# Stepwise mutation of a nanobody against a DUF4258 domain-containing protein

The target is a DUF4258 domain-containing protein from Burkholderiales.

Target sequence: MPRKPTKNQWETLIRHLSVESGSVFFTRHALARMRERQITRLQVLEVLQRGVIRREPEPDIKTGHTLCRMERAITGRNIGVVLALEDASAGAGIVVTALLIGE

Starting nanobody, numbered sequentially along the chain: QLQLVESGGGLVQAGGSLRLSCTASGRTHLMGWFRQGPGKEREFVALIIVSSGFTYYADSVKGRFTISRDNAKNTLYLQMNSLKSEDTAVYYCAANPKGGYYTEADFYWGKGTRVTVSS

Backbone model:
């Protein structure tokens, strides 16, 4: 069977990238979605630092990156944050979007 | 203060290729390319994290453009292939010497180099 990074390996990487030693770039698109959905940067960081992955990370055929969705319930809303990562050892991540899950 | 100098812009036919260069005056952590077409807002093109080599591309250029860096010369490149008329823009080099969280507001910027793609 091919060796795939585990859910815990992806979560550990994302938590590492979400603190001072990592690199996270917020695209203009992601910032616009956050404004539309009233999701703050602090909430995004909380989701990245303390959230979990519930859906299998998927390769994005168009970009070649892996898309990971971290999820966390905050103030009665289930917030998802989608990151693009080159692989499970990436030194940086791109916040692609933020969304409200189950709405 | 970090200074960035772009070069390599010019006139090129659709389907052609062009390589842009950007030399940085000091240490960088993240470097990238942005562009502003006529009547449009400045938009992201590509970035590279210097220490890891991590790259990321806008969907509109994926597979056609390649960002790379010569560490010895502290020089960033953008190889642009299969150019289209919609790639016509002023291309800006951008960089940040520090790690952490980035938006466009955190970058130092070059003066830009013009690329015109004729049909």
């Amino acid at each position: 069977m091919p060796r795939k990074p585990t859910k815990n390996q992806w979560e550990t990487l994302i938590r590492h990238l979400s603190v001072e030693s990592g690199s996270v770039f917020f695209t203009r698109h992601a910032l616009a979605r956050m404004r539309e959905r009233q999701i703050t940067r602090l909430q995004v960081l909380e989701v990245l630092q303390r959230g979990v992955i519930r859906r299998e990370p998927e390769p994005d055929i168009k970009t070649g990156h892996t898309l990971c969705r971290m999820e966390r319930a905050i103030t009665g809303r289930n917030i998802g944050v989608v990151l693009a990562l080159e692989d499970a050892s990436a030194g940086a991540g791109i916040v692609v979007t933020a969304l409200l899950i189950g709405e | 203060q970090l200074q960035l100098v772009e070069s390599g812009g010019g006139l090129v036919q659709a389907g052609g290729s062009l390589r842009l260069s950007c030399t940085a005056s000091g240490r960088t952590h993240l470097m990238g390319w942005f562009r502003q077409g006529p009547g449009k807002e400045r938009e992201f093109v590509a970035l590279i994290i210097v220490s890891s080599g991590f790259t990321y591309y806008a969907d509109s250029v994926k597979g056609r453009f390649t960002i790379s860096r010569d560490n010895a010369k502290n020089t960033l490149y953008l190889q642009m292939n299969s150019l289209k008329s919609e790639d016509t823009a002023v291309y800006y080099c951008a960089a940040n010497p520090k790690g952490g969280y980035y938006t466009e507001a955190d970058f130092y910027w070059g003066k830009g180099t013009r690329v015109t793609v004729s049909s």

All structures and changes in binding described here are computational predictions, not measurements.

Step 1. Y101L is computed to be unfavorable relative to the starting nanobody. Tyr101, in the binder's CDR3 loop, lies against target Ser18, Val24 and Leu45 and hydrogen-bonds to the backbone of target Ser18 and Val19. Leucine has neither the ring nor the hydroxyl, which may matter in this background, but the variant cannot be placed reliably on the target. The starting sequence remains the working design.

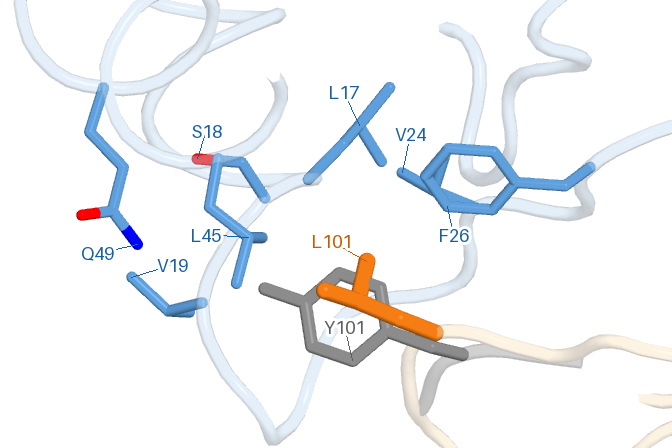
Y101L near target Ser18, Val19, Val24 and Leu45, with the old side chain in gray, the new one in orange and target residues in blue. In every panel, a dashed line is a polar contact in that particular model; the description keeps to bonds found in a majority of the models.

Step 2. G100A is far inferior to the working design by the score. Binder Gly100 forms backbone-to-backbone hydrogen bonds with target Gly22 and Val24, whereas the alanine variant has no dependable pose. Such close main-chain pairing may leave no room for a methyl group, or may need a conformation that glycine adopts most easily.

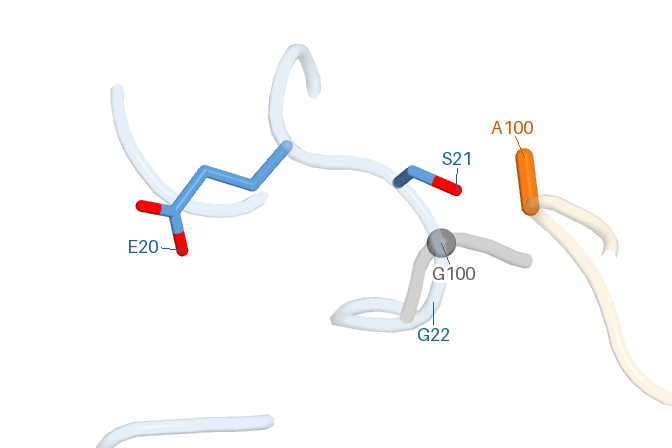
G100A beside target Glu20, Ser21 and Gly22.

Step 3. G100R+Y101W is expected to give a much weaker binder. Both mutations enlarge residues that sit against target Val24 and its surroundings, and the resulting complex is too uncertain to assign contacts. A need for glycine at binder position 100 would fit this result and step 2, although the effect of tryptophan cannot be separated.

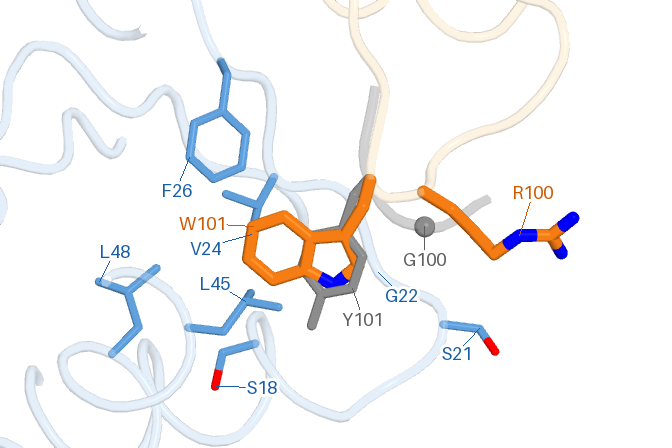
G100R+Y101W with target Ser18, Gly22, Val24 and Leu45.

Step 4. S52Y+F54N is computed to be strongly unfavorable. In the binder's CDR2 loop, Ser52 only grazes target Gly91, while Phe54 rests on target Glu86, Ala92 and Ile94. No reliable arrangement emerges for the variant. Asparagine may give up nonpolar packing, or tyrosine may crowd the target loop, but the paired change does not distinguish these possibilities.

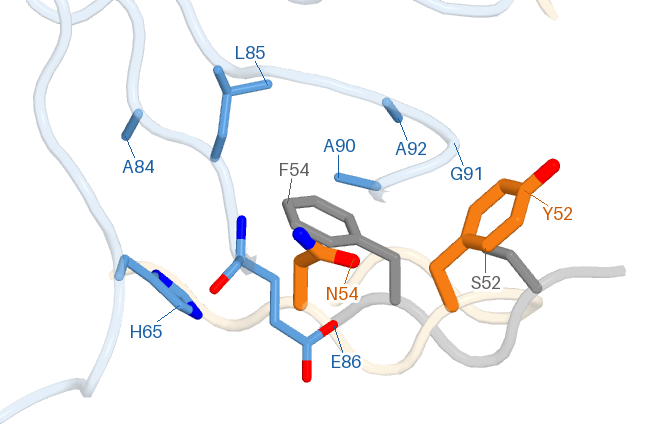
S52Y+F54N near target His65, Glu86, Gly91 and Ala92.

Step 5. By the score, F107Y is markedly inferior. Binder Phe107 packs against Phe25 on a target strand, and adding a single hydroxyl leaves the binding mode unresolved. One possible cause is the cost of burying a polar group without a hydrogen-bond partner.

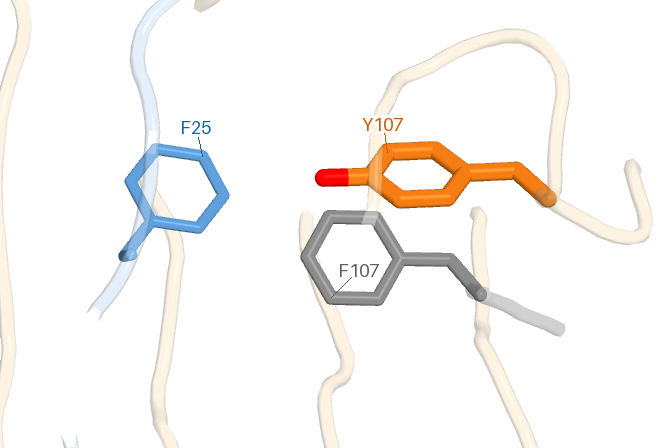
F107Y next to target Phe25.

Step 6. I49F+Y101L is expected to give a much stronger binder and becomes the working design. Binder Ile49, in CDR2, reaches only target Ala92, whereas Phe49 spans target Ser23, Ala92 and Ile94. Leu101 keeps the packing on target Val24 and Leu45, loses the tyrosine's hydrogen bonds, and forms one through its backbone to target Arg41. Elsewhere, binder Leu30, Ser52 and Phe54 gain packing on target Phe25, Gly91 and Gly93, respectively, and binder His29 loses its hydrogen bond to target Ser23. Because Y101L alone is unfavorable, the gain points to Phe49, whose broader side chain probably fills space that isoleucine leaves open.

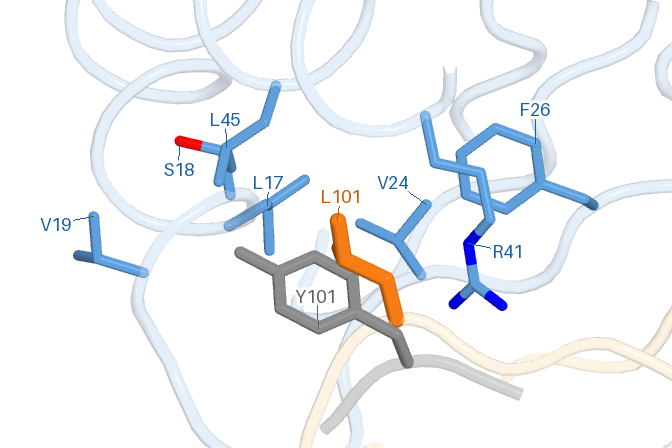
The Y101L mutation of this pair, with target Val24, Phe26, Arg41 and Leu45.

Step 7. F54T is inferior by the score to the new working design. Binder Phe54 now covers target His65, Glu86, Ala92, Gly93 and Ile94, and threonine retains only the contact with Ala92. Binder Tyr56 also loses contact with target Thr27. A short, partly polar side chain appears unable to cover this wide patch, and Phe54 stays.

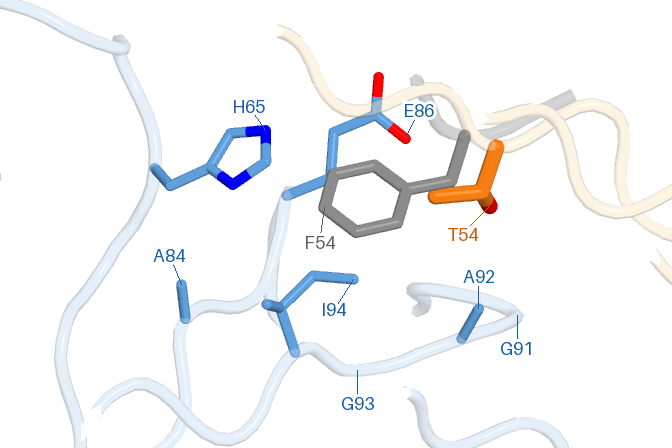
F54T with target His65, Glu86, Ala92, Gly93 and Ile94.

Step 8. E104S is computed to be highly unfavorable. In the working design, Glu104 of CDR3 forms a salt bridge with Arg28 on a target helix. Serine is short and uncharged, so loss of this pairing is a plausible cause, although the variant's placement is too uncertain to confirm it.

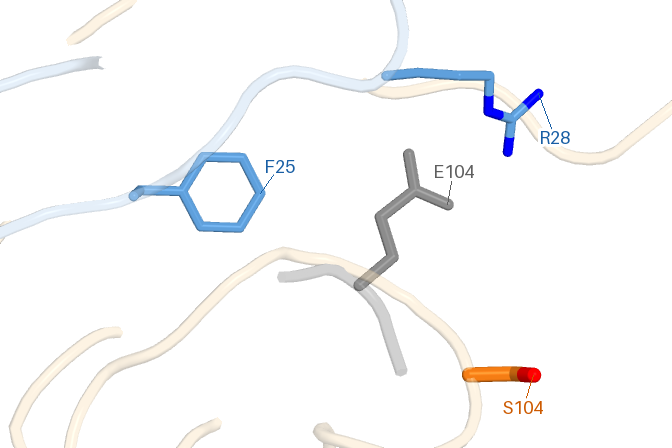
E104S laid onto the working design's pose, near target Phe25 and Arg28.

Step 9. L101I is superior by the score and is carried forward. Isoleucine preserves the packing on target Val24 and Leu45 and the backbone hydrogen bond to target Arg41, and it adds contacts with target Ser18, Val19 and Phe26. Binder Leu30 meanwhile loses contact with target Phe25. Since leucine and isoleucine are isomers, the advantage probably comes from shape, with branching nearer the backbone better suiting this largely nonpolar site.

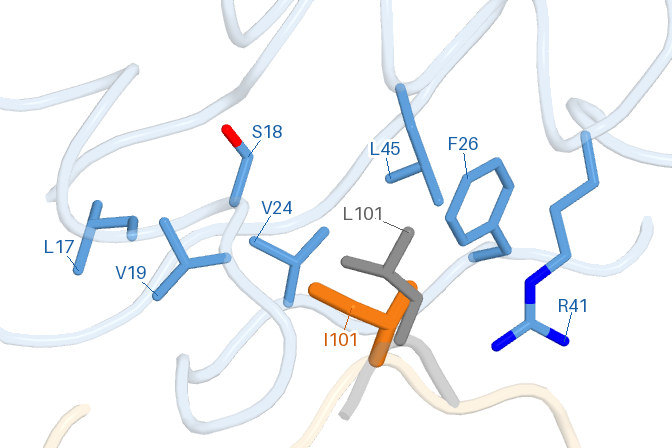
L101I among target Ser18, Val19, Val24, Phe26, Arg41 and Leu45.

Step 10. With F49I, the nanobody is expected to be a much weaker binder. Restoring the starting residue removes the ring that bridges target Ser23, Ala92 and Ile94, and no trustworthy pose remains. This single mutation supports the importance of Phe49 inferred in step 6.

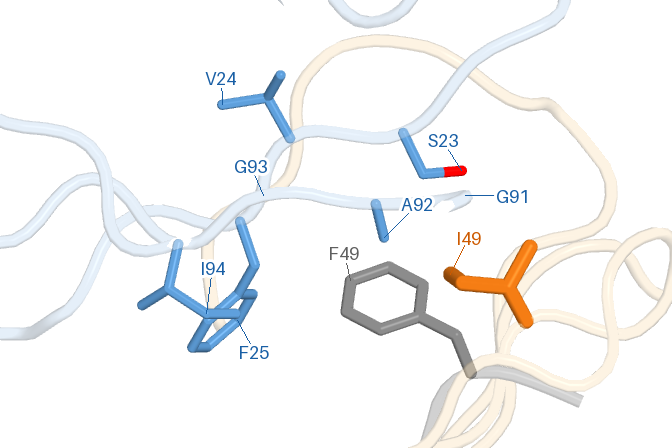
F49I near target Ser23, Phe25, Ala92 and Ile94.

Step 11. E104Y is far inferior by the score. Tyrosine packs against target Arg28 in place of the glutamate's salt bridge, and binder Lys62 gains a contact with target Thr63. These contacts evidently do not compensate. Taken with the serine variant, the result suggests that binder position 104 needs a negative charge more than simple contact with the arginine.

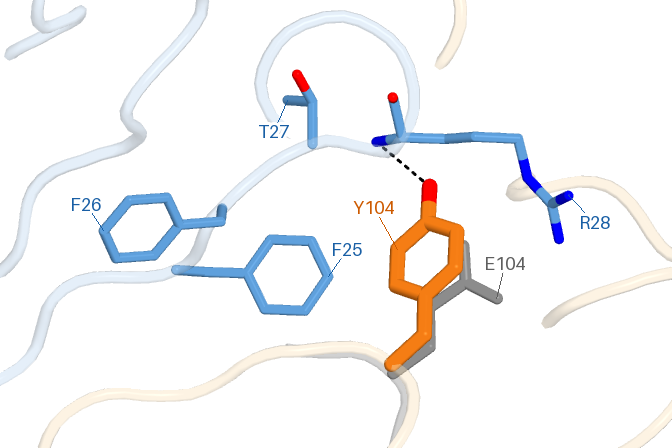
E104Y beside target Phe25, Phe26, Thr27 and Arg28.

Step 12. G99T is computed to be favorable and enters the working design. Binder Gly99 makes only marginal contact with the target loop from Glu20 to Gly22. Threonine hydrogen-bonds to the backbone of target Glu20 and rests against target Ser21, while binder Gly100 gains a main-chain hydrogen bond with that same Glu20. A small polar side chain thus seems to extend the pairing between CDR3 and this loop.

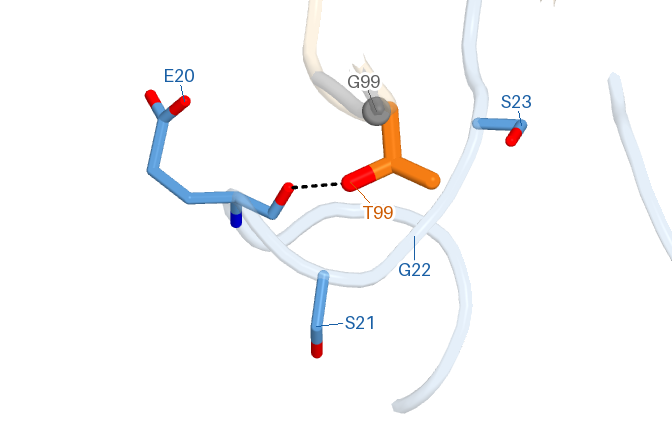
G99T alongside target Glu20, Ser21, Gly22 and Ser23.

Step 13. Y56P is expected to yield a weaker binder. Binder Tyr56, just beyond CDR2, lies against target His65 and Ile94, and proline keeps only the latter contact. Binder Leu47 also loses its packing on target Ile94, although binder Tyr102 gains some on target Ser23. The cost may reflect reduced coverage, proline's constraint on the backbone, or both.

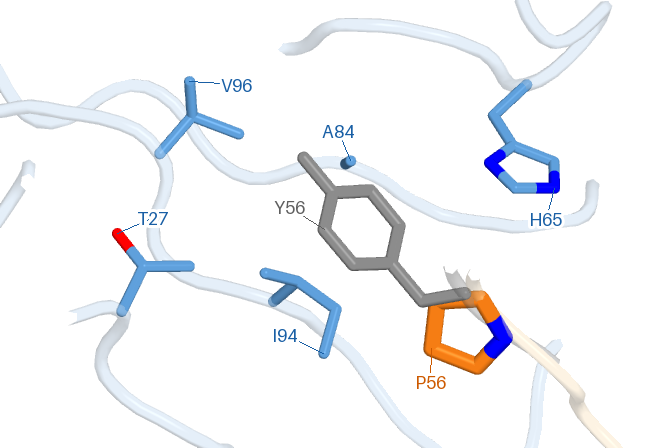
Y56P with target Thr27, His65, Ile94 and Val96.

Step 14. L47F+F49Y is computed to be strongly unfavorable. Binder Phe47 touches target Phe25 and Ile94, just as leucine does. Tyr49 keeps contact with target Ser23 and Ala92 but not Ile94, and binder Ser52 no longer packs against target Gly91. The added hydroxyl or the extra bulk may disturb the fit around target Ile94. Neither mutation is tested alone, and the modest contact changes do not fully explain so large a loss.

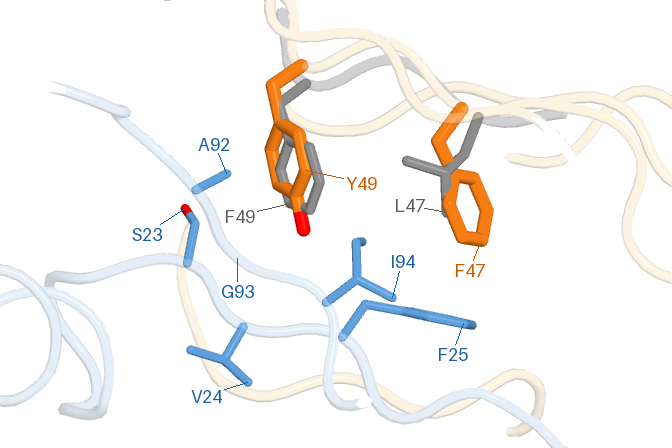
L47F+F49Y near target Ser23, Phe25, Ala92 and Ile94.

Step 15. F49I, now made in the presence of Thr99, is again far inferior by the score. This time the contacts can be read: Ile49 touches only target Ala92, giving up Ser23 and Ile94. Binder Ser52 and Phe54 also lose the packing on target Gly91 and Gly93 that appears in step 6. Phe49 therefore seems to help seat the rest of CDR2 as well as making its own contacts.

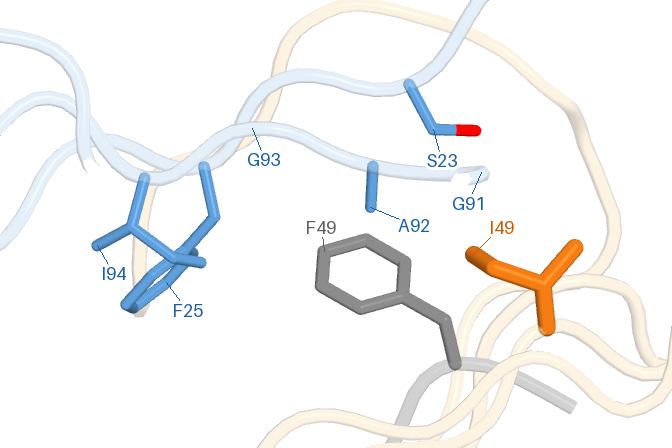
F49I with target Ser23, Gly91, Ala92, Gly93 and Ile94.

Step 16. The F54R+Y102F variant is expected to be a much weaker binder and is not retained. Arginine puts a flexible, charged chain in place of the ring that covers the target patch around Ala92. Phenylalanine removes the hydroxyl of binder Tyr102, a residue that pairs with the backbone of target Val24 and Phe26 and lies against target Phe25. The variant has no well-defined pose. Losing Phe54 is also costly in step 7, but a contribution from Y102F cannot be excluded.

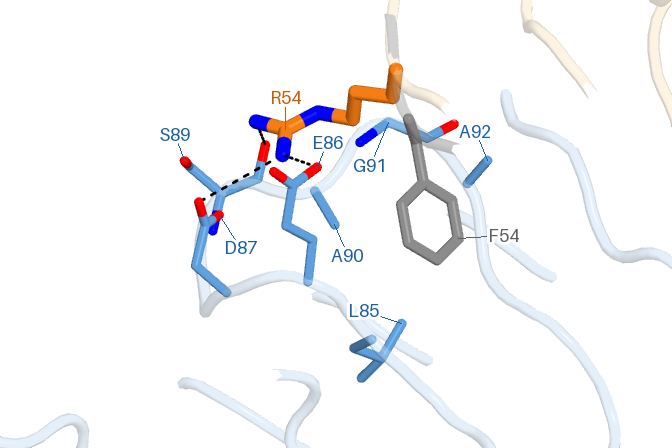
The F54R mutation of this pair, near target Glu86, Asp87, Gly91 and Ala92.

The best design overall is the working design from step 12. It carries I49F+G99T+Y101I relative to the starting nanobody and is expected to be a much stronger binder, with a confidently predicted interface.

Final sequence: QLQLVESGGGLVQAGGSLRLSCTASGRTHLMGWFRQGPGKEREFVALIFVSSGFTYYADSVKGRFTISRDNAKNTLYLQMNSLKSEDTAVYYCAANPKTGIYTEADFYWGKGTRVTVSS

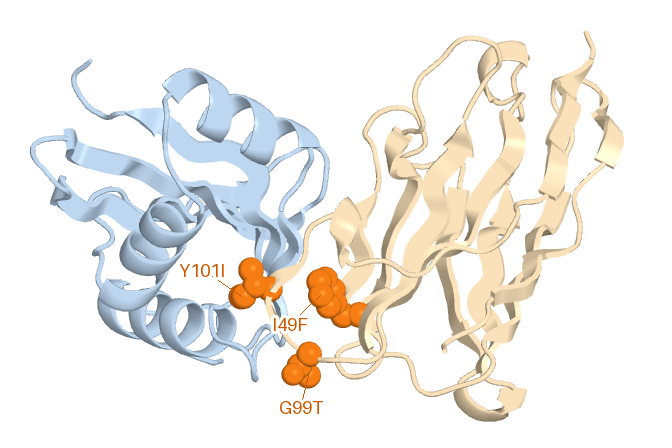
The whole final complex, with the target in pale blue, the binder in pale orange and the side chains changed by I49F+G99T+Y101I as orange spheres.

Against this target, the predictions favor a binder whose CDR3 pairs with the target main chain between Glu20 and Phe26, through binder Gly100 and Tyr102. Within that stretch, threonine is preferred to glycine at binder position 99, where it adds a hydrogen bond. Isoleucine is preferred to leucine at position 101, where it fits among target Val19, Val24, Phe26 and Leu45. The predictions also favor phenylalanines at binder positions 49 and 54 to cover the surface around target Ala92 and Ile94. These are supported by binder Tyr56 against target His65, binder Phe107 against target Phe25, and the negative charge of binder Glu104 opposite target Arg28.

The changes to avoid, on these predictions, are adding a side chain at binder position 100, replacing the rings at 49, 54 or 56 with smaller residues, removing the charge at 104, and adding a hydroxyl at 107. S52Y+F54N, L47F+F49Y and F54R+Y102F are also disfavored, although that evidence applies only to each pair as a whole.